Changes to a nanobody against a circadian clock protein

The target, a circadian clock protein or one domain of it: MTAAAMEQDGYNLRLYVAGQTPKSVAALANLKKLCETHLPGRYTIEVIDLMKDPALAQRDQIVAIPTLIRQLPEPLKRIIGDLSNAEKVLVGLDIAPS

The starting nanobody: QVQLVESGGGLVQVGGSLRLSCVVSGSTLENSIMGWYRQAPGKRREMVADILTERITLYAGSVKGRFTISRDNAKKTSYLQMNNVKPEDTGVYYCRLESSSSYWGQGTQVTVSS

Predicted starting complex, target first:
């Protein structure tokens, strides 16, 4: 590991939701399944409920819910929707299929 | 500081039942994913069950129909009810809280004997 390396040893993911709507619940369930299949031991999911902290929508530029953001590894990636198509999500997050 | 403490592990006979508990301190459970994971000797830690809300649960295929995850947000506790246990269920069981970070307990041993 060198000072010039920007390598990440895991995926830091945020899922923005607005309460417990069916779409938001489906997105969370789909994301968790995908991470356990393709990123076992290499991920953390933070759930941000914009009903409880609406200011975060503006801060993080969230224009639709649910929205998934991969914060690490860089660069930042965004996917909107219920994450039901695992292949599309893997491509959108730049994760090699297993 | 966030701390997770598992309890309820031990020796159980094949076909028997065991209930694991995980008490969380230093955080609320609201809007957090609670989970149970296990690790058998020489194997990777694997997800057993996750509870996203009271009503939304996910299970590994190998435990579906036999294990039930639940949570009590007021007591900051997650439970794993293990029924009809099999030798393959033997391992160290870890509680996980996912919020702004991922937090793990120290683990509790479950051993299924014939």

Residues are numbered sequentially along each chain, without antibody numbering. All structures and binding effects here, however plausible, are computed rather than measured.

The target site spans a helical face, including Val25, Leu28, Ala29, Lys32 and Glu36, and a strand running from Tyr43 through Val47. The binder meets the helix mainly with CDR2 and framework residues, and the strand mainly with CDR1 and CDR3. Each variant makes one change to the baseline, the best design so far.

1. What is the expected effect of Ser99→Gly on binding? Prediction: diminished binding. Ser99 in CDR3 only grazes target Ile45 and Glu46, yet with glycine no reliable pose emerges. Such faint contacts do not explain the loss, and serine stays for now.

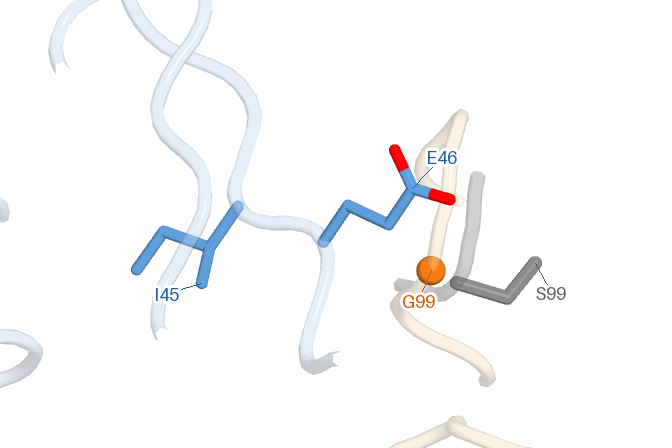
Ser99→Gly beside target Ile45 and Glu46, with the old side chain gray, the new one orange and target residues blue. In every panel, a dashed line is a polar contact in that particular model; the text follows the consensus of the predictions, so the two can differ.

2. Will Ser99→Lys let the binder engage the target more strongly? Prediction: yes, more strongly. Lysine brushes target Thr44 as well as Ile45 and Glu46, forming no salt bridge. Binder Ser102 gains a hydrogen bond to Thr44, so the benefit may come from how the loop settles. Lys99 enters the baseline.

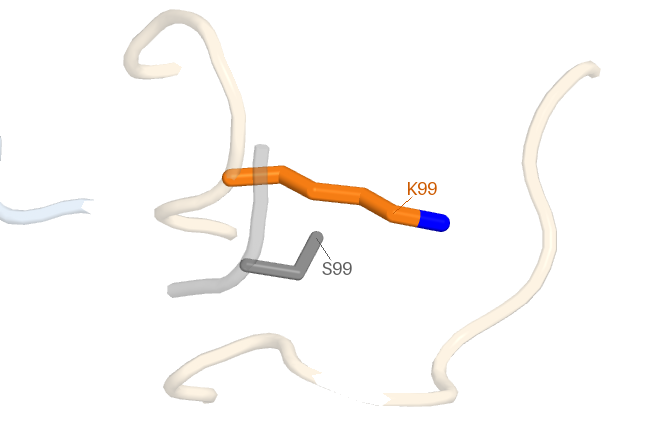
Ser99→Lys, with no target residue near enough to be drawn.

3. Does the Asp50→Glu variant bind more tightly than the baseline? Prediction: no, far less tightly. Asp50 in CDR2 rests against target Lys32 and forms a salt bridge with it. Glutamate keeps the charge but yields no dependable pose, suggesting that its extra carbon misplaces the carboxylate. Asp50 stays.

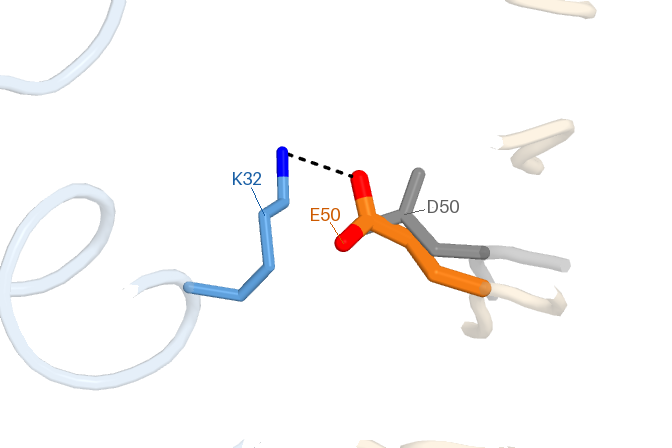
Asp50→Glu beside target Lys32.

4. Does the Ser100→Gly variant lose or gain affinity? Prediction: it loses a great deal. Ser100 in CDR3 has only glancing contact with target Thr44 and Glu46, but the variant cannot be placed with confidence. Glycine may loosen the loop's backbone too much here. Serine is kept.

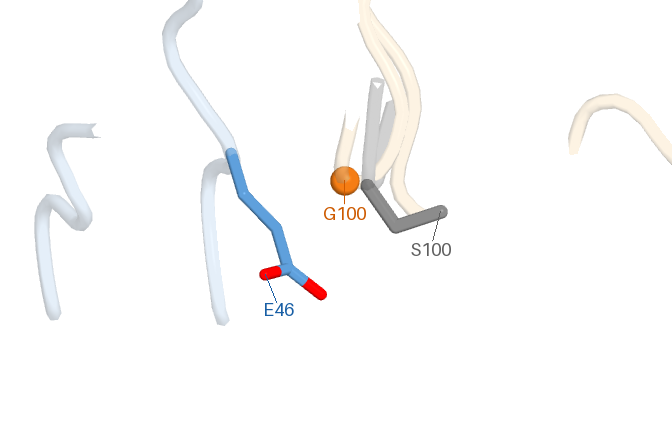
Ser100→Gly beside target Glu46.

5. Is binding enhanced by Glu98→Val? Prediction: no, greatly diminished. Glu98 in CDR3 links helix and strand, with a salt bridge to target Lys32 and a hydrogen bond to the Ile45 backbone. Valine's short, nonpolar side chain can supply neither, which probably explains why no convincing pose remains. Glu98 stays.

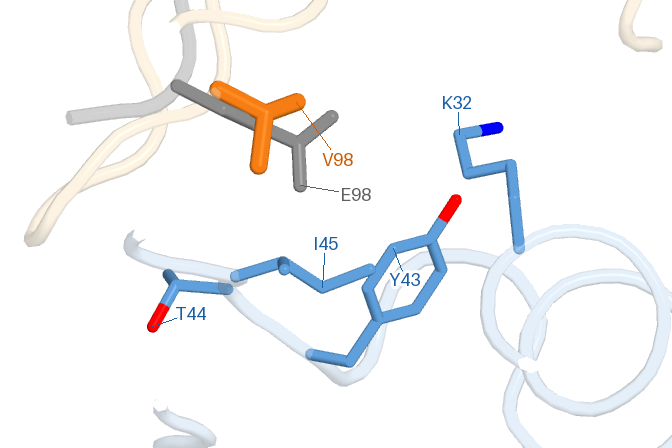
Glu98→Val with target Lys32, Tyr43, Thr44 and Ile45.

6. How is Ser102→Gln expected to affect binding? Prediction: it weakens it sharply. Ser102 in CDR3 hydrogen-bonds to target Thr44. Glutamine can also make hydrogen bonds, but its longer reach may not suit this spacing, and the pose becomes uncertain. The baseline keeps serine.

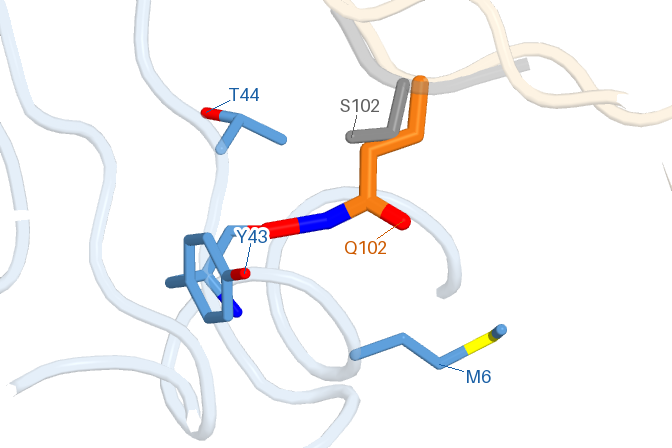
Ser102→Gln with target Met6, Tyr43 and Thr44.

7. Will Ser101→Pro strengthen the binder's hold? Prediction: no, the hold is weaker. Ser101 in CDR3 lightly touches target Thr44, whereas proline makes no lasting contact, and binder Ser102 loses its hydrogen bond to Thr44. The rigid ring may bend the loop away from the strand. Ser101 stays.

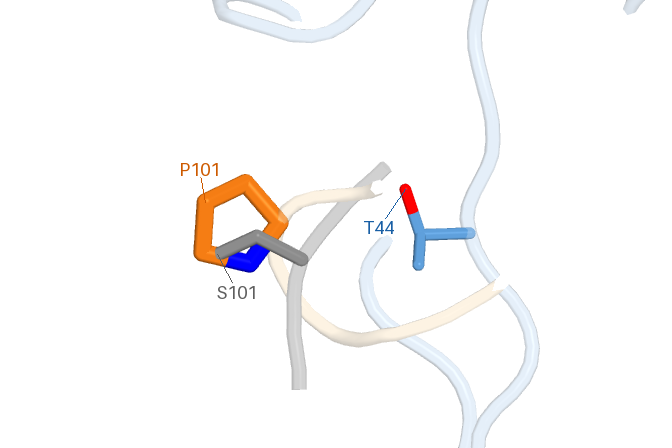
Ser101→Pro beside target Thr44.

8. Does the Ser102→Tyr variant bind more tightly than the baseline? Prediction: no, much less tightly. Tyrosine retains a hydroxyl but carries it on a large ring, far from where serine's meets target Thr44. No trustworthy pose results, and as with glutamine, size is a plausible cause. The change is dropped.

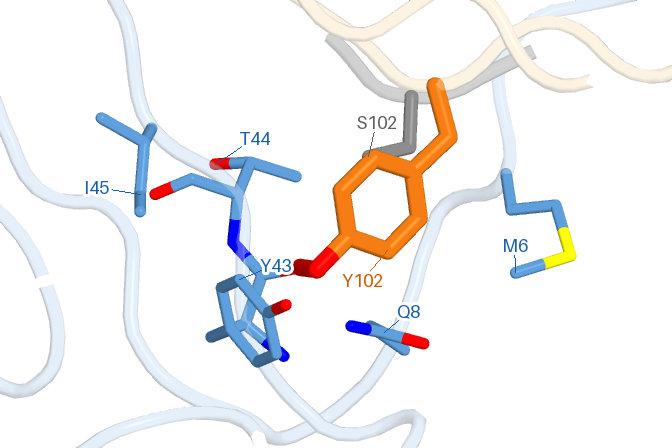
Ser102→Tyr with target Met6, Gln8, Tyr43, Thr44 and Ile45.

9. Does Leu52→Met cost or add affinity? Prediction: it costs a lot. Leu52 in CDR2 lies against the hydrophobic pair of target Leu28 and Val47. Methionine is also hydrophobic, yet gives no reliable pose. Its flexible, unbranched chain may present a less definite packing surface. Leucine remains.

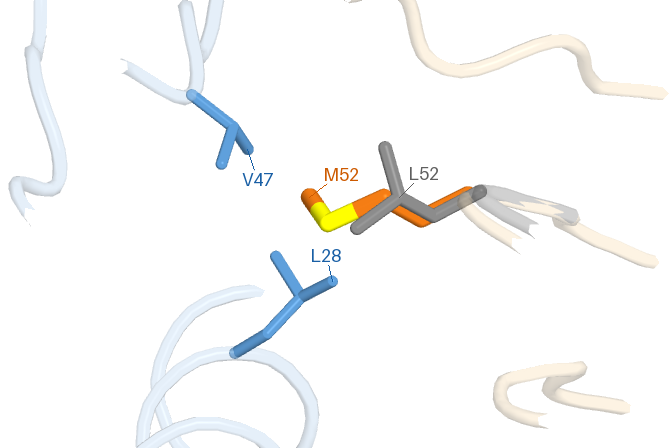
Leu52→Met with target Leu28 and Val47, the variant laid onto the earlier design's pose.

10. Is binding enhanced by Ser100→Pro? Prediction: no, severely diminished. Serine's contacts with target Thr44 and Glu46 are slight, but proline leaves the binder without a well-defined pose. Together with the glycine result, this suggests that the position is sensitive to backbone geometry. Ser100 stays.

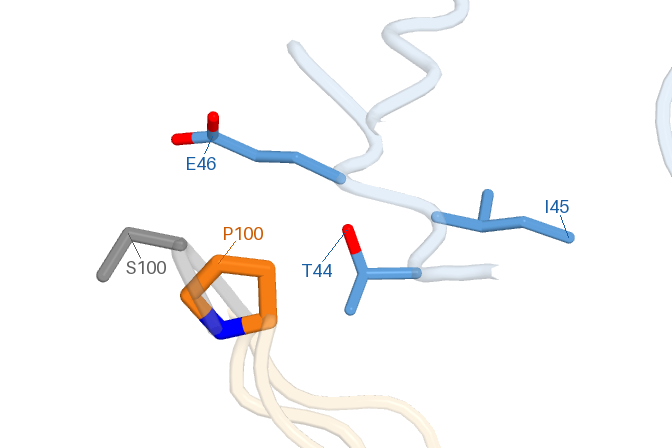
Ser100→Pro with target Thr44, Ile45 and Glu46.

11. What should Leu52→Tyr do to binding? Prediction: enhance it. Tyrosine meets the same target residues as leucine, Leu28 and Val47, so new partners do not account for the gain. A broad, rigid ring may cover this hydrophobic patch better than either leucine or methionine. Tyr52 joins Lys99 in the baseline.

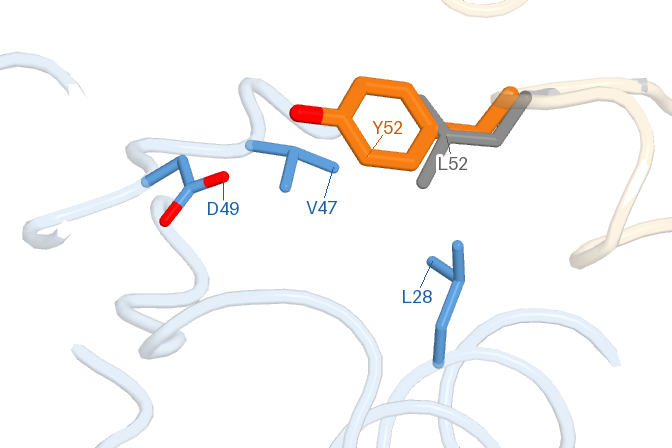
Leu52→Tyr with target Leu28, Val47 and Asp49.

12. Will Leu58→Lys let the binder engage more strongly? Prediction: no, far less strongly. Leu58 in CDR2 packs against target Ala29 and Lys32. Lysine instead meets Val25 and Ala29, perhaps repelled by Lys32, and the pose shifts. New contacts appear with target Gly19, Gln20 and Glu46, but binder Tyr37 loses its hydrogen bonds to target Glu36 and Tyr43, and binder Met47 leaves Glu36. Leu58 stays.

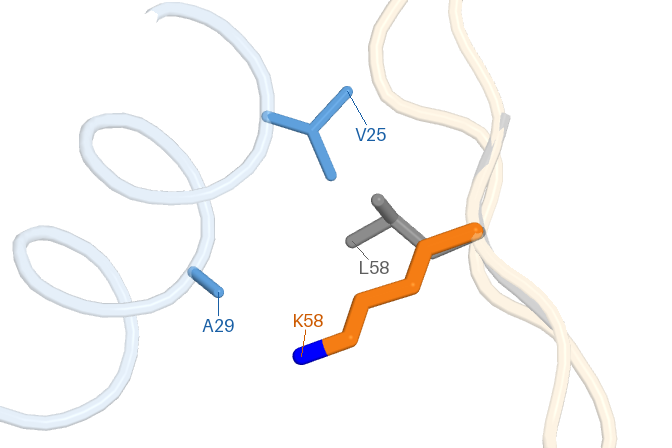
Leu58→Lys with target Val25 and Ala29, the old binder laid onto the new pose.

13. Does the Ser102→Asn variant bind more tightly than the baseline? Prediction: no, far less tightly. Asparagine keeps the hydrogen bond to target Thr44 and adds one to the Tyr43 backbone, while binder Arg96 gains a salt bridge with target Glu36. These contacts do not explain the result, though all three replacements tried here are larger than serine. Ser102 is retained.

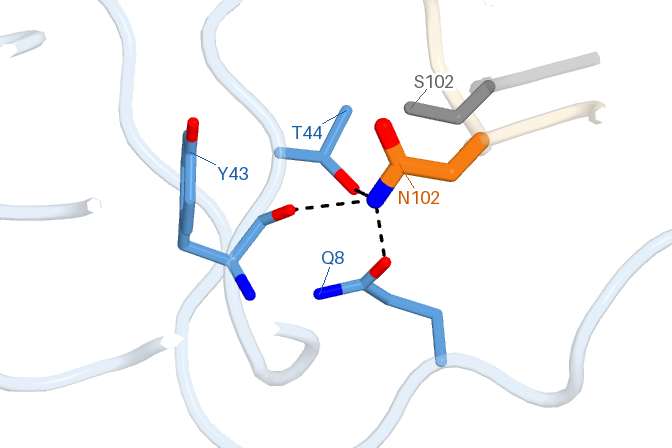
Ser102→Asn with target Gln8, Tyr43 and Thr44.

14. Does the Ser100→Arg variant lose or gain affinity? Prediction: neither, to any clear extent. Where serine skims target Thr44 and Glu46, arginine forms a salt bridge with Glu46 but also approaches the positive target Arg14. Attraction and repulsion may cancel. Unlike glycine and proline, arginine has ordinary backbone preferences, which may be why it is tolerated. The baseline keeps Ser100.

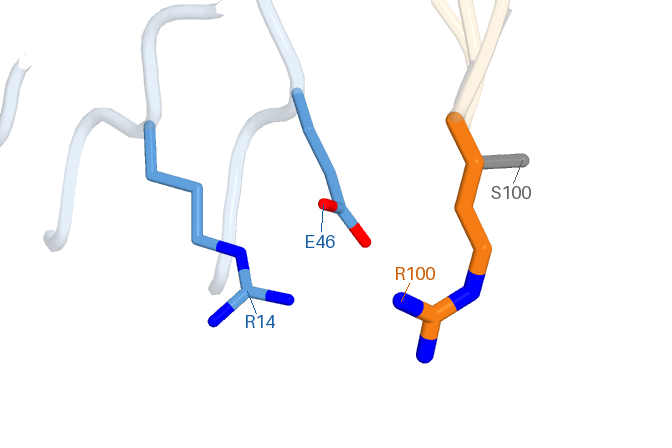
Ser100→Arg with target Arg14 and Glu46.

15. Is binding enhanced by Ile33→Pro? Prediction: no, greatly diminished. Ile33 in CDR1 packs against target Lys32, Ile45 and Val47, while proline only grazes Ile45. The pose shifts, and binder Tyr52, Ile56 and Leu58 find new hydrophobic partners. Binder Tyr37 and Thr53 lose hydrogen bonds to target Tyr43 and Gln20, respectively, and binder Met47 leaves target Glu36. Isoleucine's bulk probably helps seat the interface, and it stays.

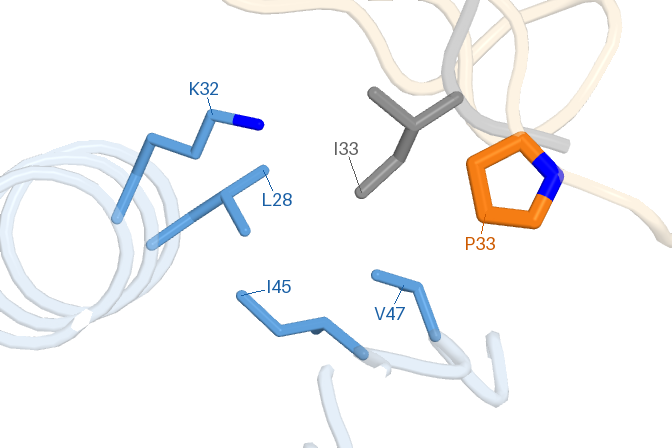
Ile33→Pro with target Leu28, Lys32, Ile45 and Val47.

16. What effect on binding is expected from Glu98→Trp? Prediction: a large loss. Glu98 packs against target Thr44 and Ile45, besides bonding to Lys32 and the Ile45 backbone. Tryptophan gives no credible pose. Since small and large hydrophobic replacements both fare poorly, the carboxylate is probably what counts. Glu98 remains.

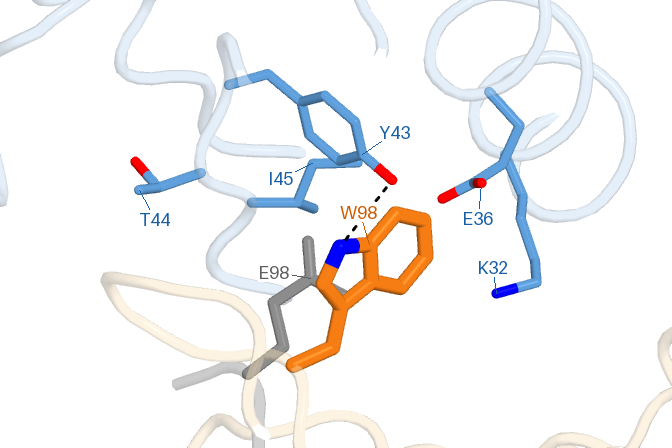
Glu98→Trp with target Lys32, Glu36, Tyr43, Thr44 and Ile45.

17. Will Lys99→Gly let the binder engage more strongly? Prediction: yes, more strongly. Lysine only brushes target Thr44, Ile45 and Glu46. With glycine, binder residues 99 and 101 both gain backbone hydrogen bonds to Thr44, although binder Arg55 loses contact with target Gln20. This design differs from variant 1 only by Tyr52, which may steady the complex enough for glycine's flexibility to become useful. Gly99 replaces lysine in the baseline.

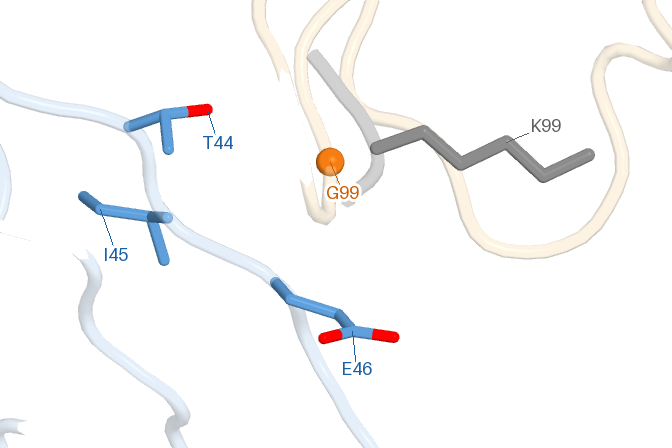
Lys99→Gly with target Thr44, Ile45 and Glu46.

18. Does the Arg96→Val variant bind more tightly than the baseline? Prediction: no, much less tightly. Arg96 in CDR3 packs against target Tyr43 and hydrogen-bonds to both its side chain and backbone. Valine makes no persistent contact, and the binder adopts a different pose. Those bonds apparently outweigh arginine's closeness to the like charge of target Lys32. Arg96 stays.

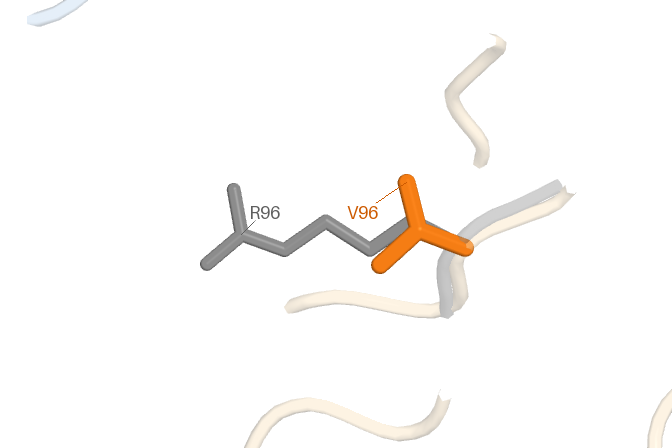
Arg96→Val, with the old binder laid onto the new pose and no target residue near enough to be drawn.

19. Does the Ser101→Gly variant lose or gain affinity? Prediction: it loses heavily. Ser101 makes a backbone hydrogen bond to target Thr44, which glycine merely grazes. Binder Gly99 and Ser102 lose their bonds to Thr44 too, while binder Gln1 picks up a contact with target Ala3. As with proline, altered backbone behavior probably unsettles the loop. Ser101 is kept.

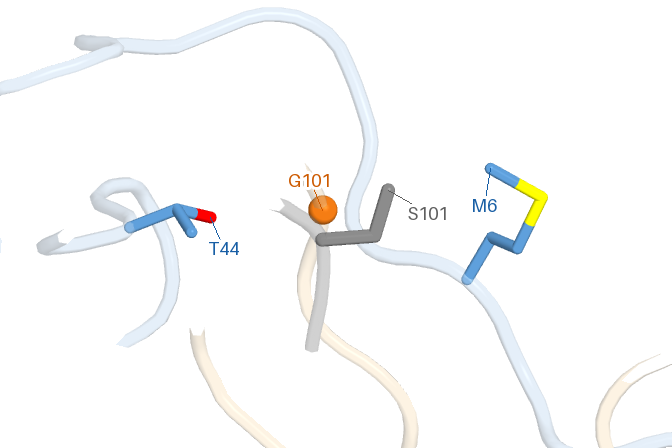
Ser101→Gly with target Met6 and Thr44.

The best design overall is variant 17, which differs from the start by Leu52→Tyr/Ser99→Gly. It is predicted to bind far better than the starting nanobody, with a confidently modelled interface.

Its sequence: QVQLVESGGGLVQVGGSLRLSCVVSGSTLENSIMGWYRQAPGKRREMVADIYTERITLYAGSVKGRFTISRDNAKKTSYLQMNNVKPEDTGVYYCRLEGSSSYWGQGTQVTVSS

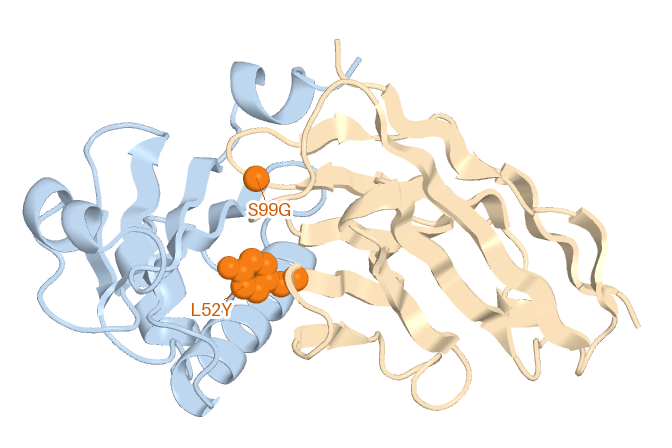
The final complex, with the target pale blue, the binder pale orange and the side chains that differ from the start as orange spheres.

What does this target want from a binder? The predictions favor acidic partners for target Lys32: the short Asp50 and the longer Glu98, which also reaches the target's Ile45 backbone. They favor Arg96 for its hydrogen bonds to target Tyr43. Framework Tyr37 and Met47 meet target Glu36; neither is changed directly, but both lose contacts in the two shifted poses.

On the hydrophobic surface, the predictions favor branched or aromatic side chains: Ile33 against target Ile45 and Val47, Tyr52 against target Leu28 and Val47, and Leu58 against target Ala29 and Lys32. Along the strand, they favor small CDR3 residues, with Gly99, Ser101 and Ser102 all hydrogen-bonding to target Thr44. Glycine at 99 helps only in the presence of Tyr52.

The predictions argue against proline at binder position 33, glutamate at 50, methionine at 52, lysine at 58, nonpolar replacements at 96 or 98, glycine or proline at 100 or 101, and larger side chains at 102. An added salt bridge or hydrogen bond does not by itself improve predicted binding.